# Substitutions in a minibinder against an SRPBCC family protein

The target is an SRPBCC family protein from Actinomycetota.

Target sequence: MPTISVTREIAAPPERVWAVVTDIDRAAEVMKGIDTVERVGGGTGFEVGTTWRETRTMLGRQSTETMTVTAIEPGRSYTVEADSHGTHFTSVITVTAQGDGTLLAMTFGGEAQGLAAKLAGALGKLFEGATRKLVRRDLDDIAAAAEA

Starting binder sequence: SEEMRKLRKKALPIVKALIVSLEEDLKETGDGKEAKLIRGFLEILNDYKANPYSPYELFDKLVDVFPRVFEAFVHEVFQ

Backbone model:
């Protein structure tokens, strides 16, 4: 399954963007694509072990995933992982200073084998346009919050 | 709608290619959980091929059979 990377230039300092993307409690207020977020473990801040359930509606179907922060480079990047039905998924969020602003990057990848990878690839190809539009919407929402 | 019409047009070639690929996989697979799953997918895909309905409904049917597909799809795109 191919790794997808999407970037967005944001007219706000990196520390402001970092504060927005790590505020799990406000994620559903910031990103219109998120229905709900519920903390389920790892304290009340944002640290390795922070765990939440994130519910989204995509292609008319609601999904809830349990997400765990597995690595943090403070102010620079964090890694979120989910493991469901034997499939391991990884997302890396990176915040990089760029001029007076920030380059926000989100990299998504999954370790799916055989049948799951084949079907996900076919569905990804079919819905590629709608999918990229939804990711762009998330990044635009983050930018709007950081630039406010 | 225009968007639905375009999606349906795109879906059929992808479905046909997937059917061929899964049929080949089935030849290499013995009887068991994987073979049963592939046959379940083939049933859904062949039904779509014979009488194409909404690609979103096709998506839902495939995910209902194997939820890992939806999670892999969603995590690859956004979560």
């Amino acid at each position: 399954m191919p790794t997808i990377s999407v970037t967005r230039e944001i007219a706000a300092p990196p520390e402001r963007v970092w504060a927005v993307v790590t505020d799990i409690d406000r994620a559903a207020e910031v990103m219109k694509g998120i229905d709900t977020v519920e903390r389920v473990g790892g304290g009340t801040g944002f640290e390795v072990g922070t765990t939440w359930r994130e519910t989204r509606t995509m292609l008319g179907r609601q999904s809830t995933e349990t997400m765990t922060v597995t690595a943090i480079e403070p102010g620079r990047s964090y890694t979120v992982e989910a493991d469901s039905h034997g499939t391991h998924f990884t997302s890396v969020i990176t915040v990089t200073a760029q001029g007076d602003g920030t380059l926000l990057a989100m990299t998504f990848g999954g370790e799916a084998q055989g049948l799951a990878a084949k079907l996900a690839g076919a569905l990804g190809k079919l819905f590629e346009g709608a999918t990229r539009k939804l990711v762009r919407r998330d990044l635009d929402d983050i930018a709007a919050a950081a630039e406010a | 709608s225009e968007e639905m019409r375009k999606l349906r047009k795109k879906a059929l070639p992808i479905v046909k290619a997937l059917i061929v690929s899964l049929e080949e996989d089935l030849k290499e697979t013995g009887d068991g959980k994987e073979a049963k799953l592939i046959r379940g997918f083939l049933e859904i895909l062949n039904d779509y091929k014979a009488n194409p309905y909404s690609p979103y409904e096709l998506f839902d049917k495939l995910v209902d059979v194997f939820p890992r597909v939806f999670e892999a799809f969603v995590h690859e795109v956004f979560q």

All structures and binding effects here are computed, not measured, and may be mistaken.

## F59I

How does F59I affect binding? It is predicted to impair it, so the starting binder remains the working design. F59, on the binder's third helix, rests against target L59, L123 and F127. With isoleucine there, no reliable binding pose emerges, perhaps because the smaller, branched side chain cannot span this hydrophobic patch.

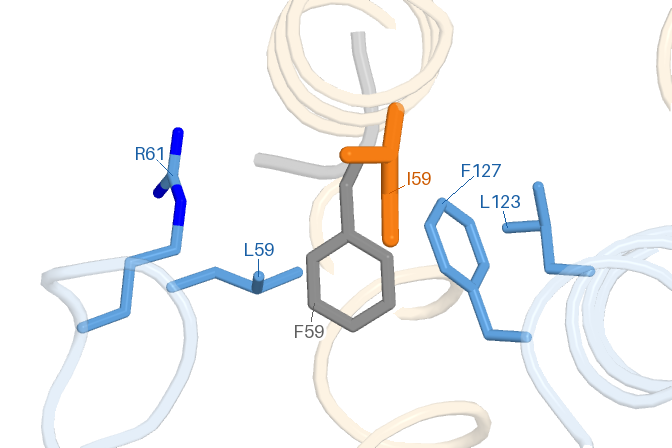
F59I beside target L59, R61, L123 and F127, with the old side chain gray, the new one orange and target residues blue. Here and below, any dashes link polar atoms that lie close in one sampled model; the discussion ignores those that don't recur across predictions.

## V63Q+R68N

What should we expect from V63Q+R68N? Probably weaker binding. In the working design, V63 on helix 3 touches target R61, while R68 on helix 4 lies against target H85 and hydrogen-bonds to its backbone. The mutant cannot be placed with confidence, and neither substitution can be blamed separately.

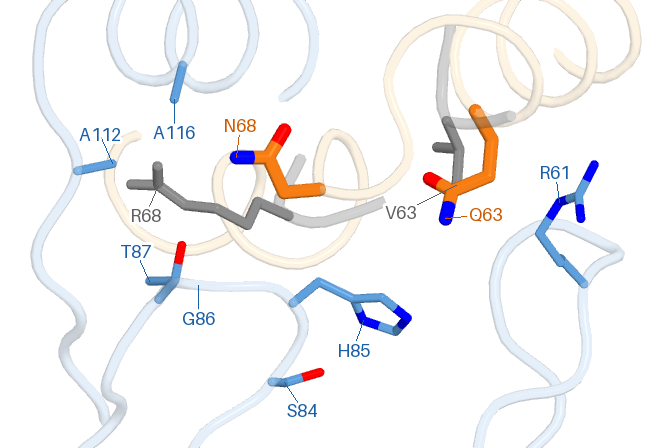
V63Q+R68N near target R61, S84, H85 and T87.

## Y56M+E71K

Would Y56M+E71K outcompete the working design? No, it is predicted to lose. Binder Y56 covers target L59 and F127, and binder E71 hydrogen-bonds to target H85 near the like-charged E65. Lysine might relieve that repulsion, but the mutant gives up both an aromatic ring and a hydrogen-bond acceptor, and its pose is uncertain.

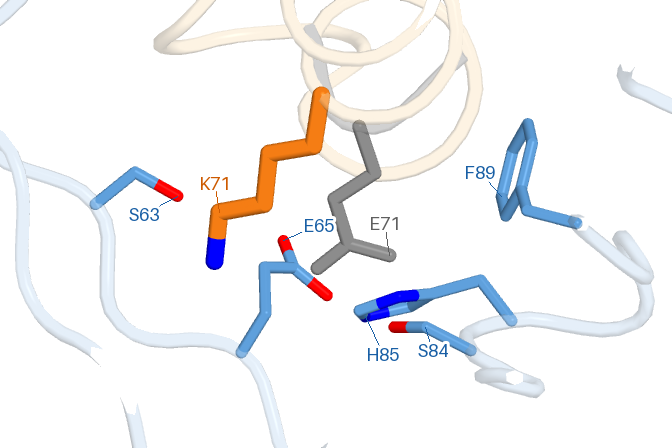
E71K, overlaid on the earlier design's pose, near target S63, E65 and H85.

## F70L+F73R

Is F70L+F73R a better binder than the working design? No, it is modelled as a poorer one, with no dependable pose. On helix 4, F70 meets target M58, R61 and S63, and F73 nestles among target M58, L59, L123, G124 and F127. Burying a charge there could be costly, though losing the ring at 70 may also matter.

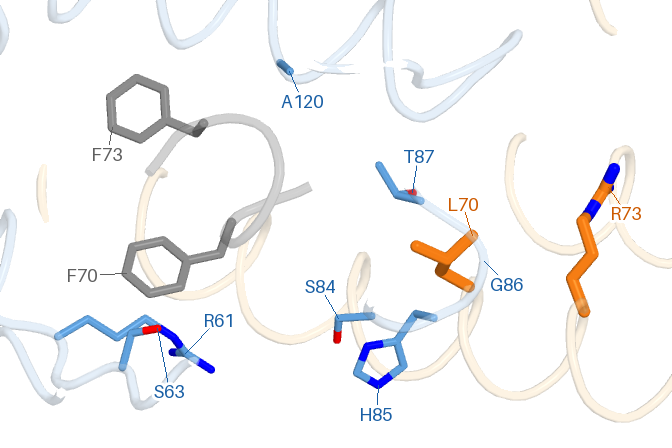
F70L+F73R, overlaid on the earlier design's pose, with target R61, S63, H85 and A120.

## A72L+V77A

What does A72L+V77A do to binding? Predicted binding is about unchanged, so the pair is not kept. Binder A72 only grazes target A120, whereas leucine reaches T87, F89, A112, A116 and A117. Further along helix 4, alanine at 77 keeps valine's contact with target T131 and adds M58. The extra contacts bring no evident net gain.

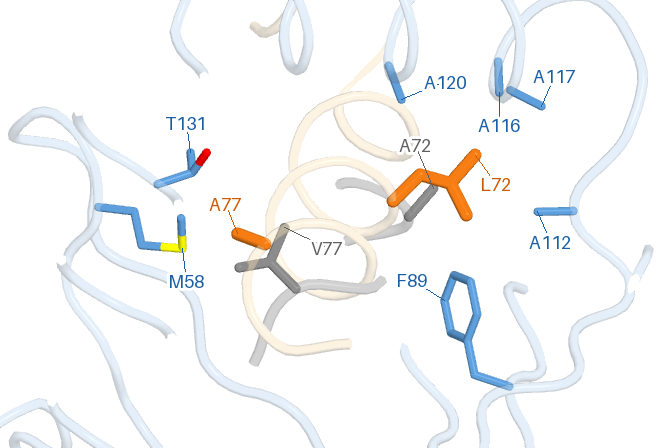
A72L+V77A among target M58, F89, A116, A117 and T131.

## F59I+R68T

What is the expected outcome of F59I+R68T? Probably diminished binding. The binder loses the ring facing target L59, L123 and F127 and the arginine bonded to target H85's backbone, and no convincing complex forms. F59I is unfavorable alone, so this says little about threonine.

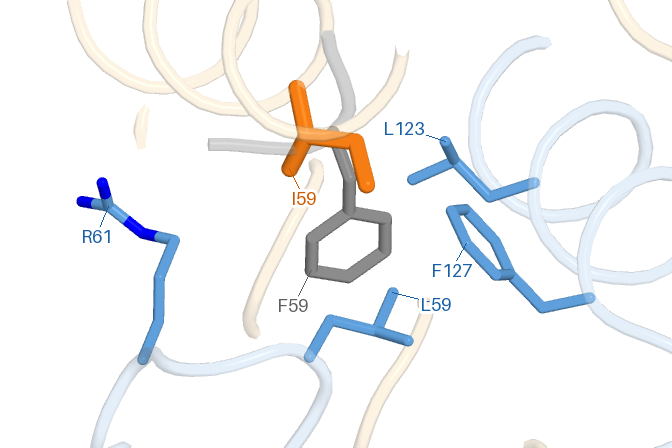
F59I with target L59, R61, L123 and F127.

## A11L+F41V

Would A11L+F41V beat the working design to the target? No, it would be expected to lose. A11 on helix 1 sits against target L126, and F41 on helix 2 against target L115 and L119. Leucine might crowd one site while valine underfills the other, but the pose is too uncertain to tell.

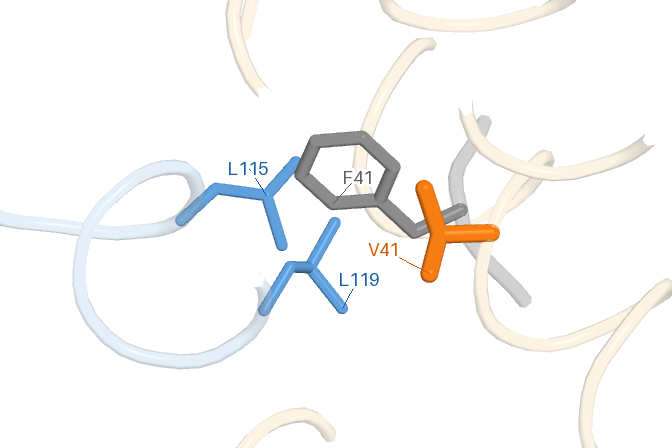
F41V beside target L115 and L119.

## I38A

Does I38A make a better binder? No, the predictions put it on par, and I38 stays. Alanine still touches target L115 from helix 2, although the binder's neighboring L37 no longer does. Isoleucine's extra bulk seems dispensable here.

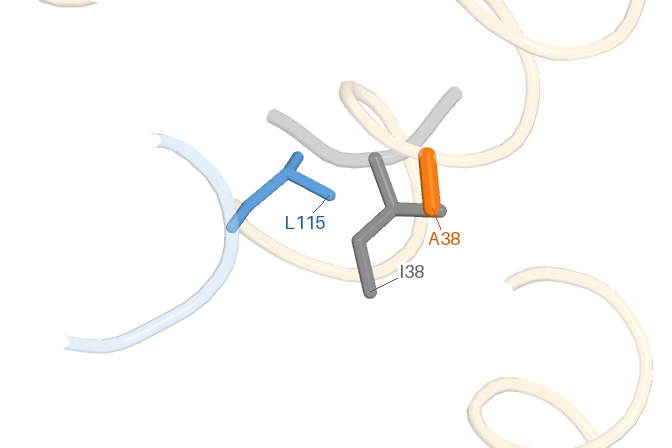
I38A beside target L115.

## A72Q

How does binding respond to A72Q? It is essentially unchanged in the prediction. Where alanine scarcely reaches target A120, glutamine hydrogen-bonds to T87 and touches F89, A116, A117 and A120. Meanwhile, binder F73 loses target F127, which may offset any benefit. The substitution is not kept.

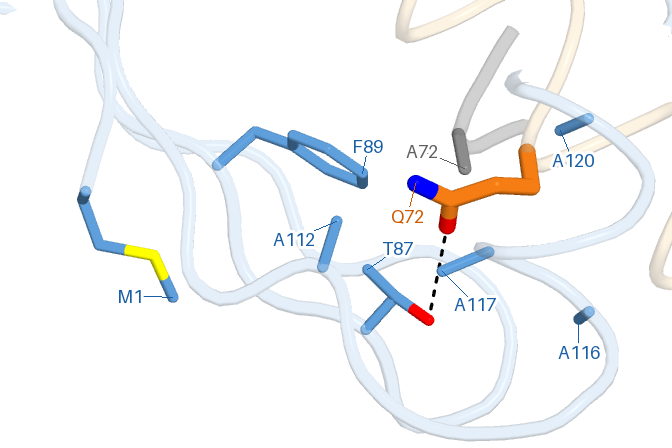
A72Q among target T87, F89, A116, A117 and A120.

## V77R

What is the forecast for V77R? Probably unchanged binding, so valine stays. Arginine trades valine's contact with target T131 for one with V135, and brings its positive charge near target R56. This position near the end of helix 4 appears fairly tolerant.

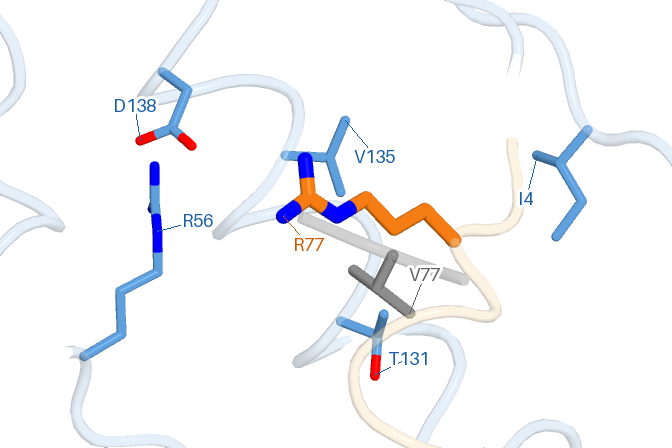
V77R near target R56, T131, V135 and D138.

## F59I+D64Q

Could F59I+D64Q outcompete the working design? No, it is predicted to fall behind, with no well-defined pose. Besides removing the ring against target L59, L123 and F127, it neutralizes binder D64, which forms a salt bridge with target R61. F59I alone could account for the result, leaving the bridge's value unknown.

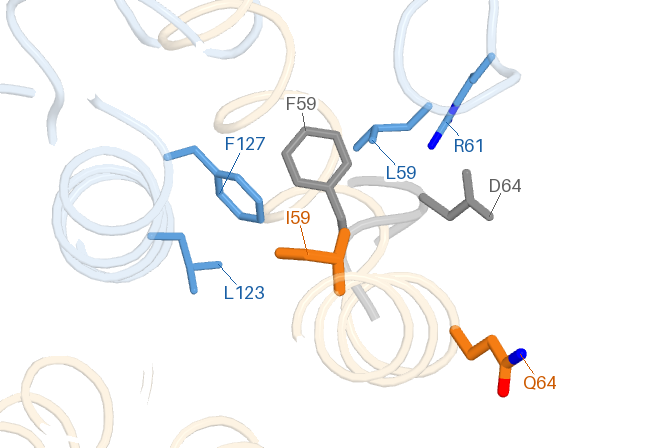
F59I+D64Q with target L59, R61, L123 and F127.

## A72V+H75L

Is the A72V+H75L version a better binder? Yes, it is predicted to be far better, and it becomes the working design.

Valine at 72 settles against target A117 and A120, where alanine merely brushed A120. Leucine at 75 gives up histidine's hydrogen bond to target E65, but still touches E65 and F89 and adds S84. Elsewhere, binder L62 gains target L119 and binder V69 gains A116 and A120, while binder F73 loses F127. These nonpolar side chains may seat helix 4 more snugly, though neither can be credited alone.

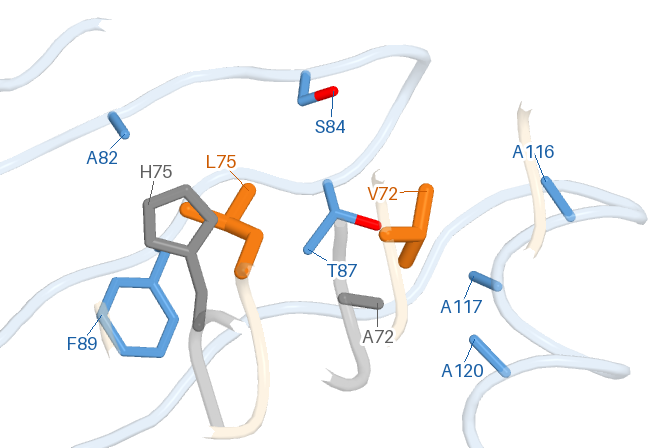
A72V+H75L among target S84, F89, A117 and A120.

## E71D

What effect does E71D have? Computed binding stays about the same, so the working design keeps E71. The shorter aspartate retains the hydrogen bond to target H85 and adds one to S63, but its charge lies close to target E65. The attraction and repulsion may cancel.

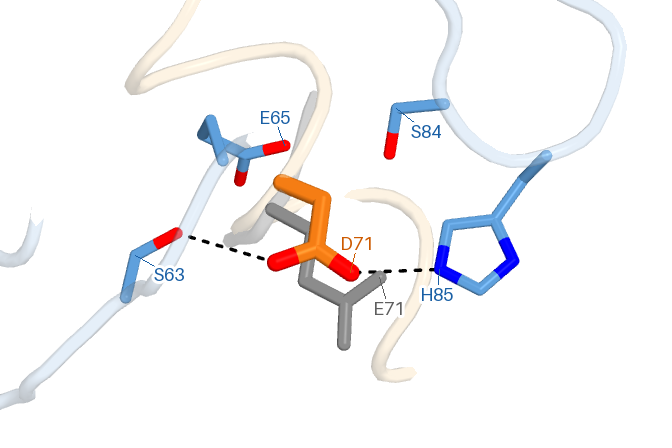
E71D near target S63, E65, S84 and H85.

## R68D+E71D

What can we expect of R68D+E71D? Probably improved binding, and both substitutions join the working design.

Like the arginine it replaces, D68 touches and hydrogen-bonds to target H85. D71 again bonds to target S63 and H85, and binder V72, L75 and E76 gain target S84, M67 and A120, respectively. Since E71D alone makes little difference, the gain points to R68D, at least alongside D71. Position 68's own contacts do not explain it, but a subtle resettling of the helix might.

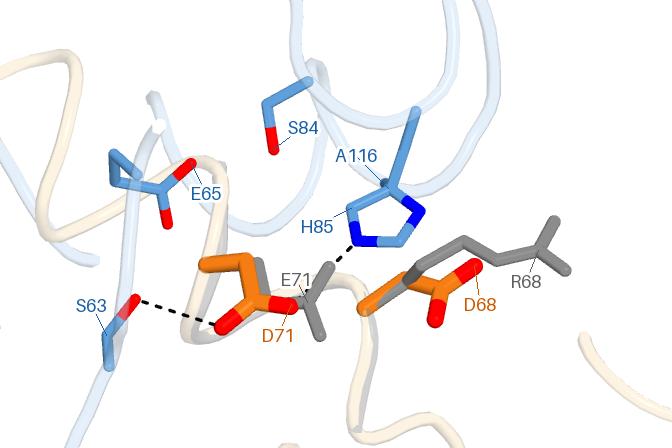
R68D+E71D with target S63, E65, H85 and A116.

## F70H

Would F70H win a contest with the working design? Yes, the prediction suggests it would, and it is carried forward.

Phenylalanine lies along target M58, R61, Q62 and S63 without hydrogen-bonding to them. Histidine stays against R61 and Q62 while bonding to the backbones of M58 and R61, and to S63. The backbone of binder D71 also gains a bond to S63, and binder V74 reaches target R56. A compact ring with polar nitrogens seems well suited to the exposed polar groups of these target strands.

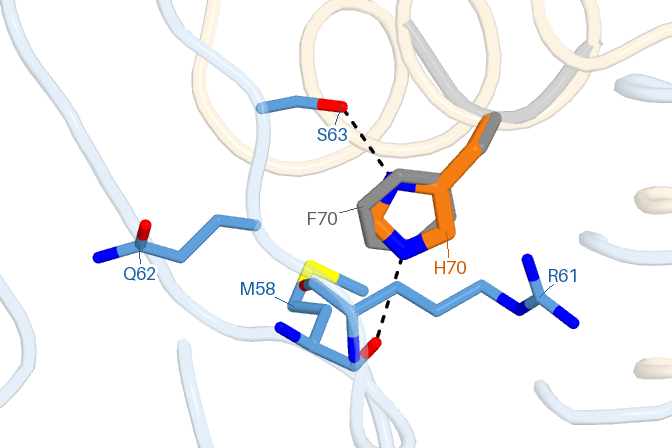
F70H beside target M58, R61, Q62 and S63.

## L18D

Does L18D improve on the working design? No, its predicted binding is far poorer. On helix 1, L18 rests against target K118 and A122, and aspartate keeps only A122. Binder K10 loses its bond to target K125's backbone, while binder A11 and I14 lose L126 and A122, respectively. New contacts appear with target L115, K118 and L119, but apparently do not compensate. Despite the nearby lysine, this site seems to prefer a nonpolar partner.

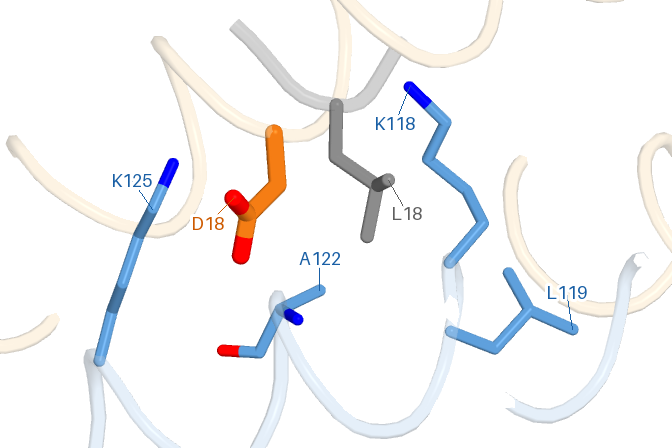
L18D near target K118, L119, A122 and K125.

## H70Y+L75R

How does H70Y+L75R change binding? It is predicted to impair it severely. Tyrosine keeps histidine's bonds to the target backbone but loses the one to S63. Arginine forms a salt bridge with target E65 yet forfeits leucine's contacts with M67 and A82. Binder D71, V72 and V74 also shed contacts, so the larger side chains may unseat helix 4, though their effects cannot be separated.

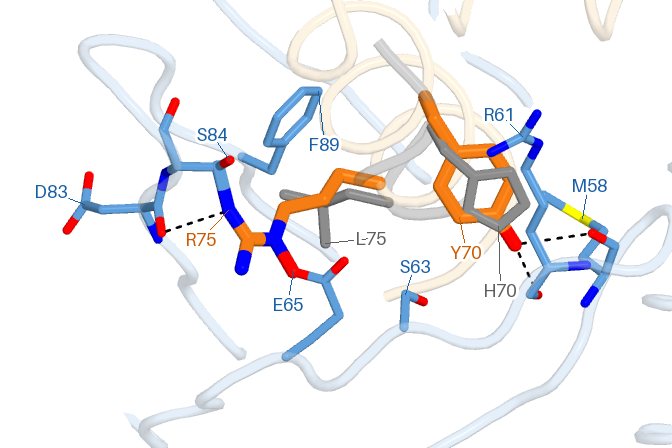
H70Y+L75R with target M58, R61, S63, E65 and F89.

## F41Q+D60W

What outcome is expected for F41Q+D60W? Probably much weaker binding. Glutamine at 41 keeps target L119 but loses L115. Tryptophan at 60 leans on target R61 and bonds to L59's backbone, replacing aspartate's salt bridge to R61. Neighboring contacts on helices 2 and 3 also rearrange. Lost hydrophobic cover, lost charge pairing or both could be responsible.

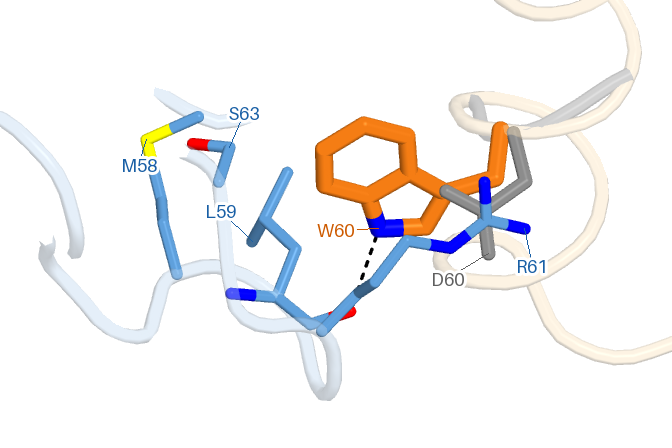
D60W, with the old binder overlaid on the new pose, near target M58, L59, R61 and S63.

## L62Y+V63D

Is L62Y+V63D a stronger binder than the working design? No, it is modelled as far weaker and cannot be reliably positioned. On helix 3, L62 meets target L119 and V63 meets target R61. Aspartate could in principle pair with that arginine, but burying its charge or fitting the bulkier tyrosine may cost too much.

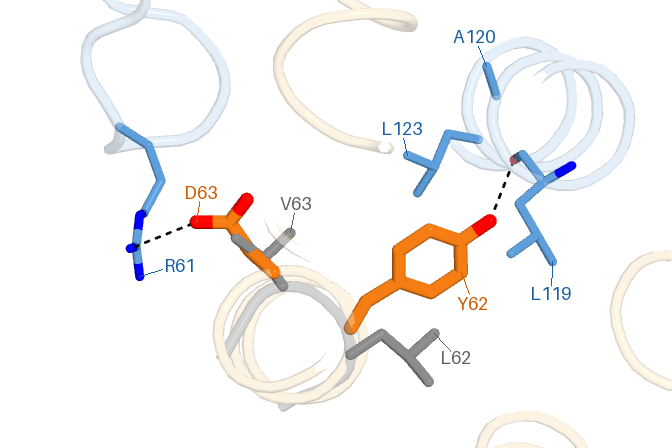
L62Y+V63D near target R61, L119, A120 and L123.

## What this target wants from a binder

The best design overall carries R68D+F70H+E71D+A72V+H75L. It is predicted to bind far better than the start, with a confidently modelled interface.

Final binder sequence: SEEMRKLRKKALPIVKALIVSLEEDLKETGDGKEAKLIRGFLEILNDYKANPYSPYELFDKLVDVFPDVHDVFVLEVFQ

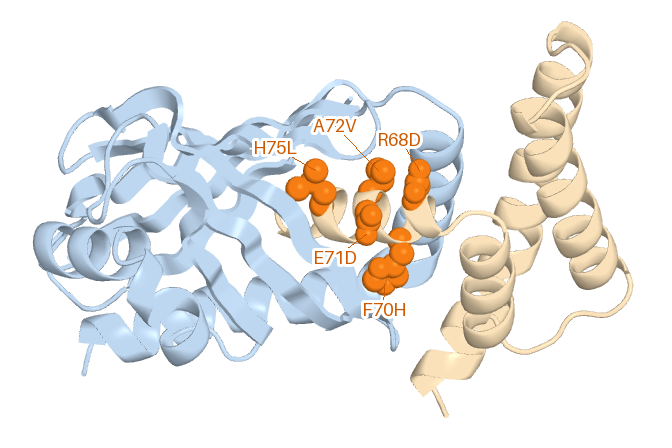
The final complex, with the target pale blue, the binder pale orange and side chains that differ from the start as orange spheres.

The predictions favor compact side chains along the binder's helix 4, matched to the surface opposite. Toward the target's M58 to S63 stretch and H85, that means hydrogen-bonding residues: histidine at 70, and aspartates at 68 and 71 together. Toward target M67, F89, A117 and A120, it means the nonpolar pair V72 and L75.

They also favor keeping the hydrophobic contacts with the target's L115 to F127 helix. The clearest cases are binder L18 and the aromatic F59, each tested alone. Evidence for keeping binder F41, Y56, L62 and F73, and D60 and V63 beside target R61, is less direct because it comes from paired substitutions. Binder positions 38 and 77 look more forgiving.

The changes to avoid, by these predictions, are trading the ring at 59 for isoleucine, placing an acid at 18, and enlarging 70 and 75 together. An added contact or salt bridge does not guarantee better predicted binding, especially when the surrounding packing suffers.